The target is a bacterial mycothiol-dependent maleylpyruvate isomerase metal-binding domain-containing protein.

Target sequence: MKDRKNAVLAAIDDNWRQFRNSLDKLVSEDMSKPGVLGDQSVTDIVGHITSWEWELVTSLDRGAIEPVGNVDQFNEREKERKSETEPRKIVEDMDQVHRSLRDQLAKAPSAYFEPFDPFRELIDSSTVLHYQEHGSEIRIWAAKNSHSPSNP

Starting minibinder: SSKYSGLNKEEKIEVAEEVVAILKDDDMEIEEKVEEIDELVSGLIENVENPLLKKGLKQFRDLYNNDPEFNKKFYTRLMSKFLNEIKSQ

Modelled complex:
């Protein structure tokens, strides 16, 4: 159980580092360009990940999963709530929330890291799976759009 | 008595696969999904021997009954983990 928790935490840390590297390679002006995922920008994606990491923080603190109702409606409300927030603040908030999440995960019962526990699915879907999926979307977009790609 | 009493391994797999199919069905009404999934998962709970799997199934049932519209991917992935465990036994 402790070995499983440590392996999951290490995977989270490694995938976070890779995701953060995808962001660090972007110039500031690219952060707000639409079209990374549908009409969403990198800033929109960062805000989305941050909202779900915060929900995980609150669930961990409570010791119970608190579903937010319909996930699509939650995502829409969160995007609108953040729509006028400066991109640098969005990234700062992401970094702050992730530190809080990492502290909560370190304190969390090892049982939450068992494969059949619903907390484990919430942990995976809010962290590693998010970083991998959206990191890939950002890197693909950046290869095409973050500077004028040269014709081969 | 119960439709799901005394399920063998293949029958447990079929029941779990039905739950996944219902979760993925975009045309079925949510109230119908809740009724069907509650019955199917309760049947699995009665027939699985692994206590961690049984606990996970109970937690799944409670979550889905309380907020079935939360996150289809979340529920589908969790149920798929249960299915894979049943197959491996």
């Amino acid at each position: 159980m402790k070995d499983r928790k440590n392996a999951v935490l290490a995977a989270i840390d490694d995938n976070w580092r890779q995701f953060r590297n995808s962001l660090d390679k972007l110039v500031s002006e690219d952060m707000s360009k639409p079209g990374v995922l549908g009409d969403q920008s990198v800033t929109d994606i960062v805000g989305h990940i941050t909202s779900w990491e915060w929900e995980l923080v609150t669930s961990l603190d409570r010791g119970a999963i608190e579903p937010v109702g319909n996930v699509d409606q939650f995502n829409e409300r969160e995007k609108e709530r953040k729509s006028e927030t400066e991109p640098r603040k969005i990234v700062e908030d992401m970094d702050q929330v992730h530190r809080s999440l990492r502290d909560q995960l370190a304190k969390a019962p090892s049982a939450y890291f068992e494969p059949f526990d619903p907390f484990r699915e919430l942990i995976d879907s809010s962290t590693v799976l998010h970083y991998q999926e959206h990191g890939s979307e950002i890197r693909i977009w950046a290869a095409k759009n973050s500077h004028s790609p040269s014709n081969p | 008595s119960s439709k799901y009493s005394g399920l063998n391994k293949e029958e447990k797999i079929e029941v779990a696969e039905e739950v996944v199919a219902i979760l993925k069905d975009d045309d079925m009404e949510i109230e119908e999904k809740v009724e069907e999934i509650d019955e199917l998962v309760s049947g699995l709970i009665e027939n699985v021997e692994n206590p961690l799997l049984k606990k996970g199934l109970k937690q799944f049932r409670d979550l889905y009954n309380n907020d079935p519209e939360f996150n289809k991917k979340f529920y589908t992935r969790l149920m798929s983990k249960f299915l894979n465990e049943i197959k491996s036994q």

Nothing here is measured in a lab: every structure and every outcome is a computed prediction.

The L63F/F70L/E85V mutant is expected to bind far more weakly than the starting design, our first reference. In that reference, binder Leu63 rests against target Ile65 and Pro118, binder Phe70 against target Trp52, Pro67 and Val68, and binder Glu85 against target Phe116. The mutant cannot be placed reliably on the target, so its contacts offer no explanation, and no single edit can be blamed.

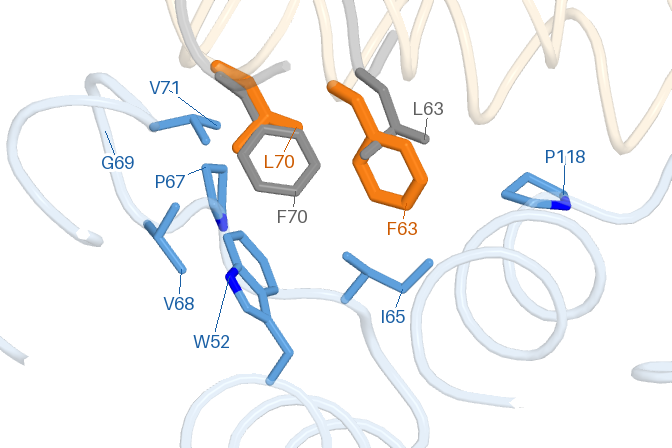
F70L and L63F, with old side chains in gray, new ones in orange and target residues, including Trp52, Ile65, Pro67 and Pro118, in blue. Each close-up shows one of several predicted models, with close polar atoms joined by dashes; only those that persist from model to model count as bonds in the text.

F82M is predicted to make a better binder, and becomes the reference. Methionine keeps this helix 4 position against target Phe116, and binder Leu53, Leu78 and Lys81 now reach that ring too, though binder Leu63 leaves target Pro118. A flexible side chain may let its neighbors close in where a rigid ring does not.

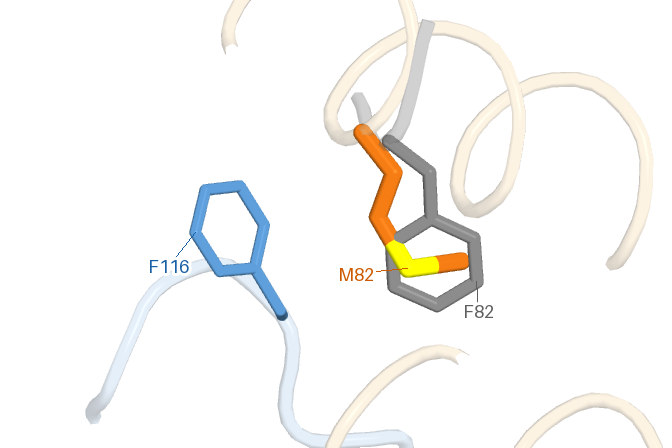
F82M beside target Phe116.

Should the binder carry Q59F/D67S/K81S, its predicted affinity falls sharply. Binder positions 59 and 67 still meet target Pro118 and Pro67, respectively. On helix 4, Ser81 still touches target Phe116 but lacks lysine's salt bridges to target Glu121 and Asp124. Losing that long side chain is a plausible cost, though the other edits may contribute.

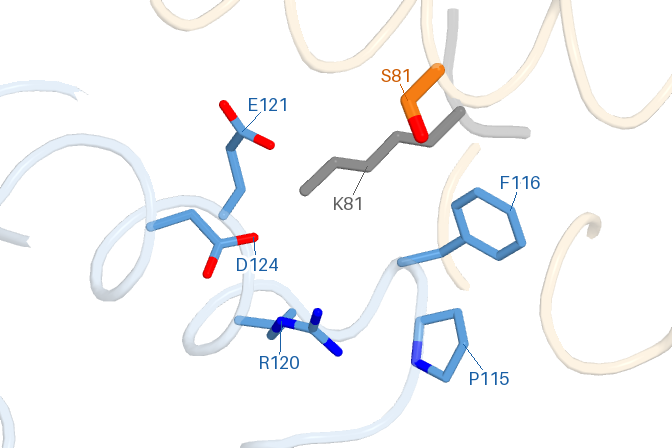
K81S among target Phe116, Glu121 and Asp124.

I'd call K81G a loss for predicted binding. Glycine gives up both salt bridges and only grazes target Phe116, and binder Leu53 loses that ring as well. Glycine also tends to destabilize helices, so the missing charge need not be the cause.

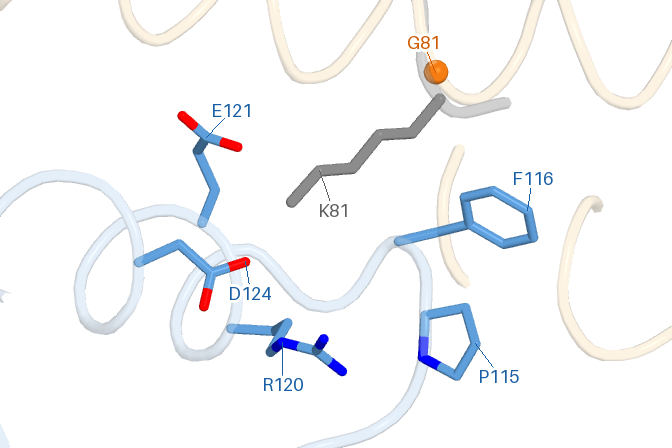
K81G with target Phe116, Glu121 and Asp124.

For the L53Y mutant, the modelled interface binds far worse. Leucine and tyrosine both reach target Phe116 from helix 3. Although contacts appear elsewhere, binder Lys81 loses target Phe116 and binder Phe74 loses target Pro118, suggesting that the larger ring nudges helix 4 out of place.

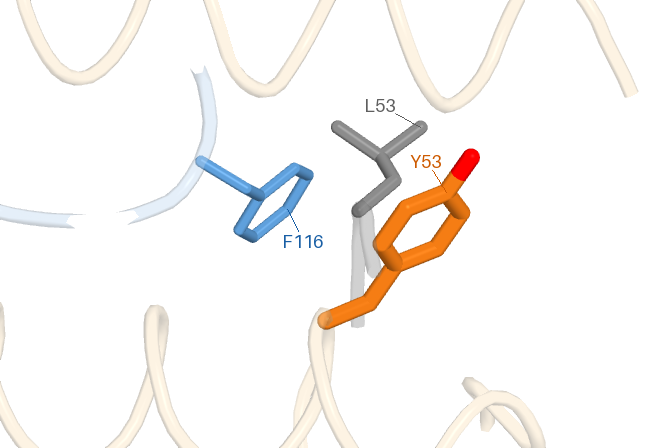
L53Y next to target Phe116.

The expected consequence of F74L is weakened binding. Phenylalanine on binder helix 4 spans target Pro118, Glu121 and Leu122, while leucine reaches only the latter two. The backbone hydrogen bond from binder Phe70 to target Val71 also disappears, so the broad ring may help seat the nearby binder loop.

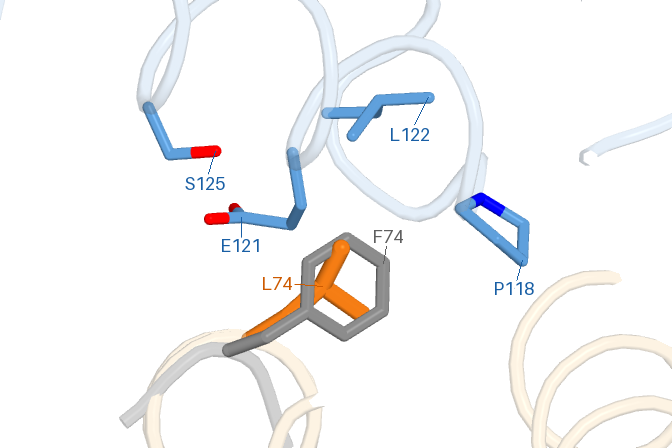
F74L facing target Pro118, Glu121 and Leu122.

The D67Y mutant is predicted to bind more strongly than the reference, and takes its place. This binder loop position contacts target Pro67 before and after, but an aromatic face generally suits a proline ring better than a small carboxylate does. A new salt bridge between binder Lys55 and target Glu114 may also help.

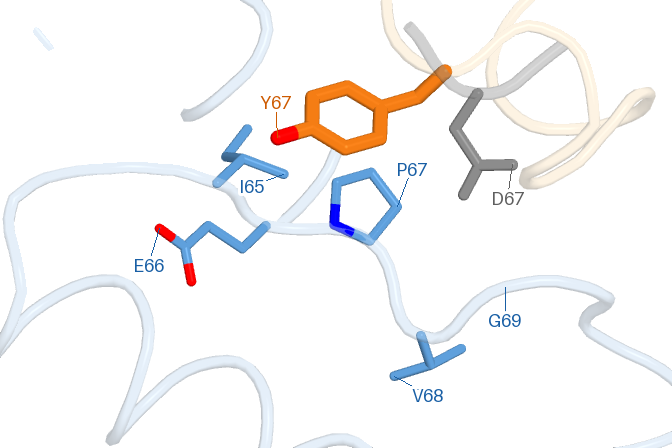
D67Y along the target loop from Ile65 to Gly69, including Pro67.

I22V/N65S/F70W improves predicted binding, and all three edits join the reference. Binder positions 22 and 65, on helices 1 and 3, make no lasting contact with the target before or after. In the binder loop, Trp70 trades target Trp52 and Val68 for Ile65, keeping Pro67, Val71 and the backbone hydrogen bond to Val71. Binder Glu69 adds a backbone hydrogen bond to target Asn70. Tryptophan is the likeliest contributor, but it is never tested alone.

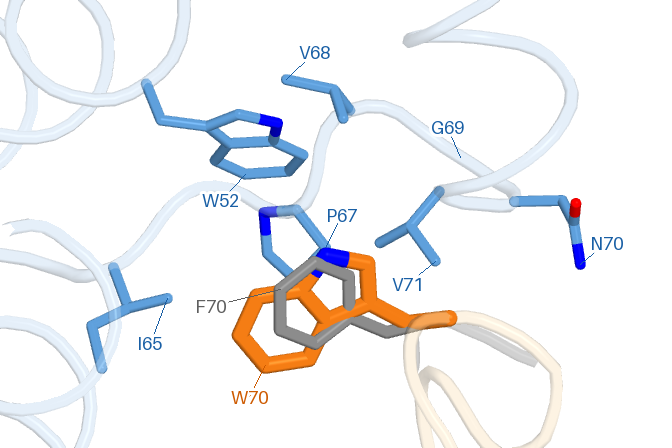
F70W with target Trp52, Ile65, Pro67, Asn70 and Val71.

Should the binder carry L63M/K81H/M82V, its affinity is expected to fall. Binder position 63 shifts from target Pro67 to Ile65 and Pro118, while binder Trp70 loses target Ile65. Binder His81 touches target Pro115 and Phe116 without lysine's salt bridges, and binder Val82 hardly reaches the Phe116 ring that methionine contacts. Thinner coverage of that ring could explain the drop, but the edits cannot be separated.

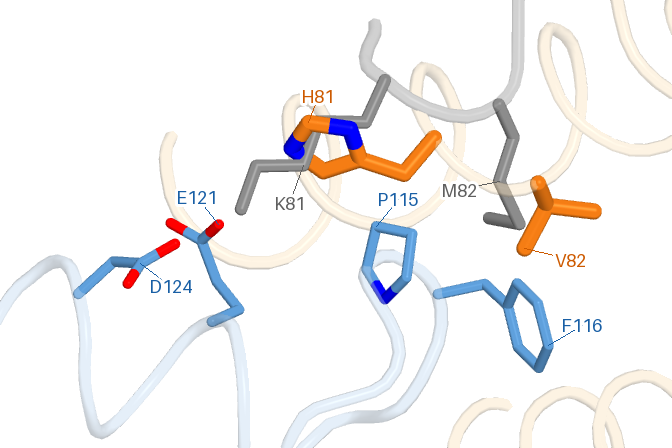
K81H and M82V near target Pro115, Phe116, Glu121 and Asp124.

I'd call W70M/N71W/E85T a heavy loss for predicted binding. Binder Met70 keeps only target Pro67, and the backbone hydrogen bonds to target Asn70 and Val71 both vanish. Binder Trp71 adds target Leu122, and binder Thr85 stays against target Phe116. The disrupted pairing between the binder and target loops looks like the main cost, whichever edit causes it.

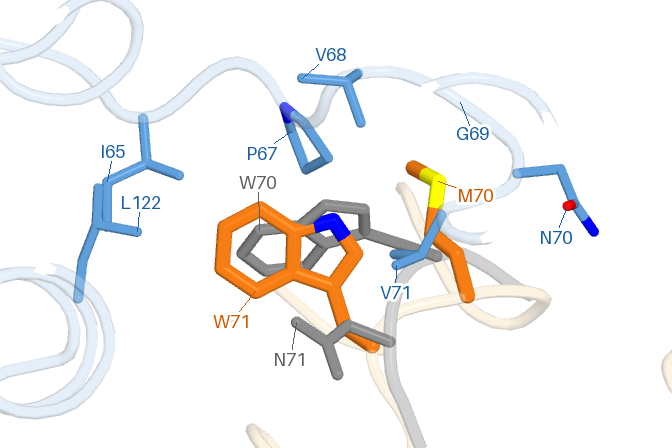
W70M and N71W with target Ile65, Pro67, Asn70, Val71 and Leu122.

For the F74H/L78Y/M82W mutant, computed binding is much weaker. Binder positions 74 and 78 both let go of target Pro118: His74 retains only target Glu121, and Tyr78 only target Phe116, where it gains a hydrogen bond to the backbone. Binder Trp82, despite its size, merely brushes that residue. Together, the added polarity and bulk seem to spoil the hydrophobic face of helix 4.

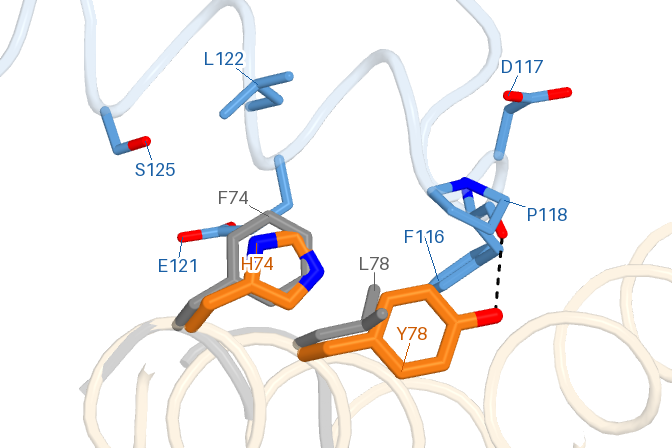
L78Y and F74H opposite target Phe116, Pro118, Glu121 and Leu122.

The predicted consequence of K81W is preserved binding, so the reference keeps lysine. Tryptophan gives up the salt bridges to target Glu121 and Asp124 but lies against target Pro115, Phe116 and Arg120. Charge at this position is apparently dispensable if enough contact surface replaces it, which glycine, serine and histidine may be too small to supply.

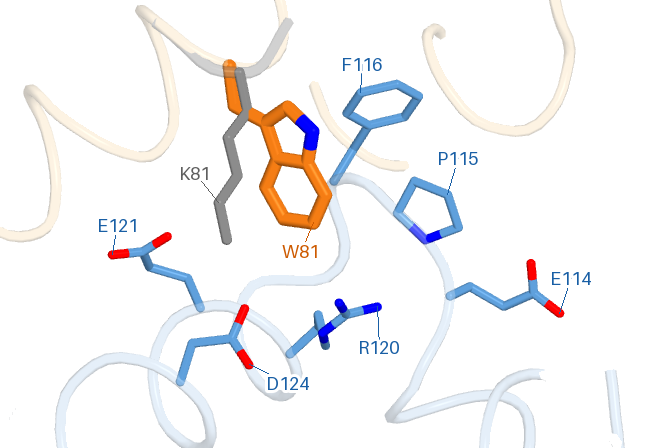
K81W among target Pro115, Phe116, Arg120, Glu121 and Asp124.

The E85D mutant is expected to bind on par with the reference, which stays unchanged. Both acidic side chains touch target Phe116 from helix 4, so glutamate's extra carbon seems to add little.

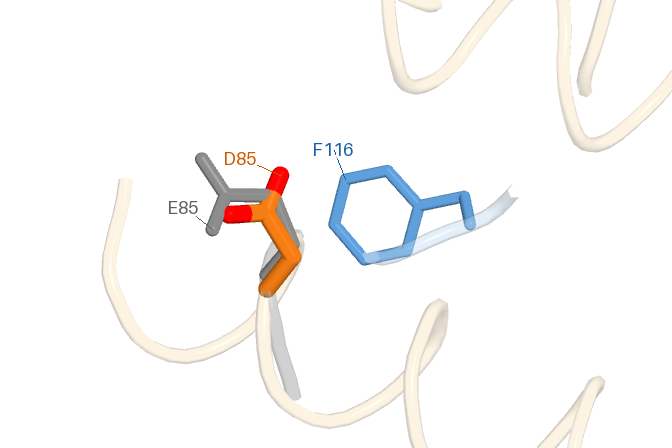
E85D beside target Phe116.

N71L is predicted to make a far worse binder. Leucine touches target Val71 just as asparagine does, but binder Trp70 loses both its contact and its backbone hydrogen bond with that residue, and binder Glu69 loses its bond to target Asn70. Asparagine accommodates backbone shapes that leucine disfavors, and may hold the binder loop in the form needed for pairing.

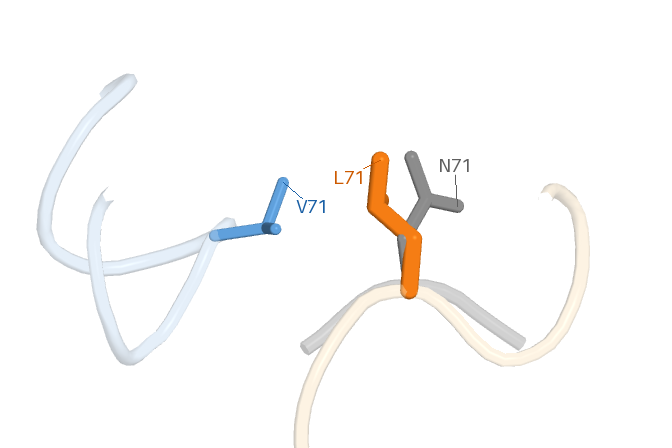
Binder edit N71L next to target Val71.

Should the binder carry L53V, its predicted affinity holds steady, and the reference retains leucine. Valine still reaches target Phe116. Set beside the tyrosine result, this suggests that the position tolerates a smaller aliphatic side chain much better than a bulky ring.

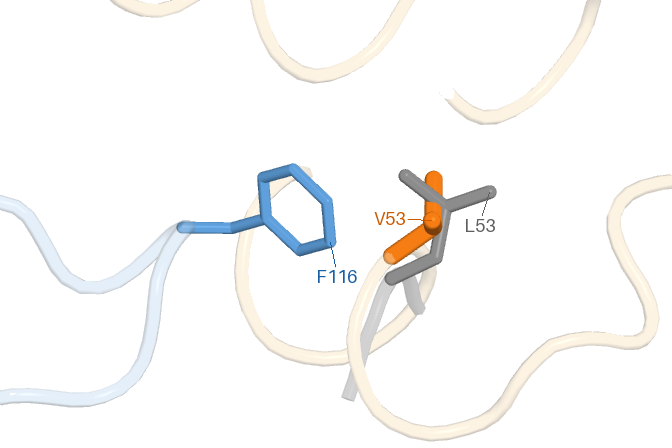
L53V with target Phe116.

I'd call L78N a step down in predicted binding. Binder Leu78 nestles among target Phe116, Pro118 and Glu121, whereas asparagine offers only a hydrogen bond to the Phe116 backbone. That bond apparently cannot repay the lost nonpolar contact, a reading that also fits the mutant containing Tyr78.

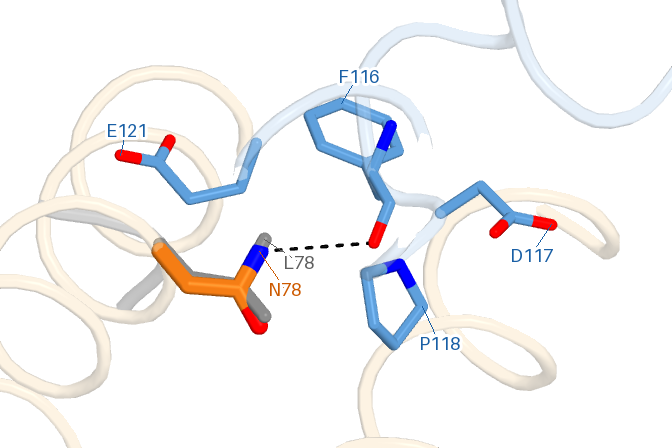
L78N near target Phe116, Asp117, Pro118 and Glu121.

The best design overall carries I22V/N65S/D67Y/F70W/F82M. It is predicted to bind far better than the start, with a confidently modelled interface.

Final sequence: SSKYSGLNKEEKIEVAEEVVAVLKDDDMEIEEKVEEIDELVSGLIENVENPLLKKGLKQFRDLYSNYPEWNKKFYTRLMSKMLNEIKSQ

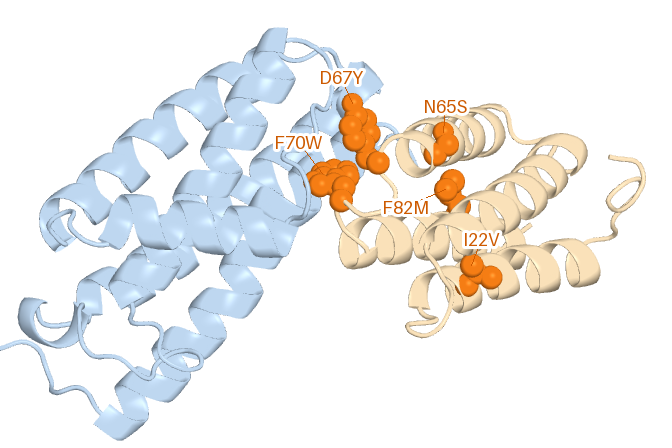
The final complex, with the target in pale blue, the binder in pale orange and side chains that differ from the start as orange spheres.

The predictions favor a binder that holds two parts of this target. The first runs from target Phe116 to Asp124 and prefers well-fitted, largely nonpolar partners: phenylalanine at binder position 74, leucine at 78, flexible methionine at 82, and leucine or valine at 53. Binder position 81 does best with a long side chain, either lysine for its salt bridges or tryptophan for its surface, while 85 accepts either acidic residue. Binder Arg77 also forms a salt bridge with target Glu121, though no edit tests its value.

The second is the target stretch from Ile65 to Val71. Here the predictions favor a binder loop with tyrosine at 67 and an aromatic residue at 70, probably tryptophan, both against target Pro67. Asparagine at binder position 71 appears to support the backbone hydrogen bonds to target Asn70 and Val71.

On the binder, the predictions argue against tyrosine at 53, leucine at 71, a smaller side chain at 74, a polar one at 78 and a very short one at 81. They also favor edits that leave neighboring contacts in place, since a new side chain can keep its own partner while the interface around it loosens.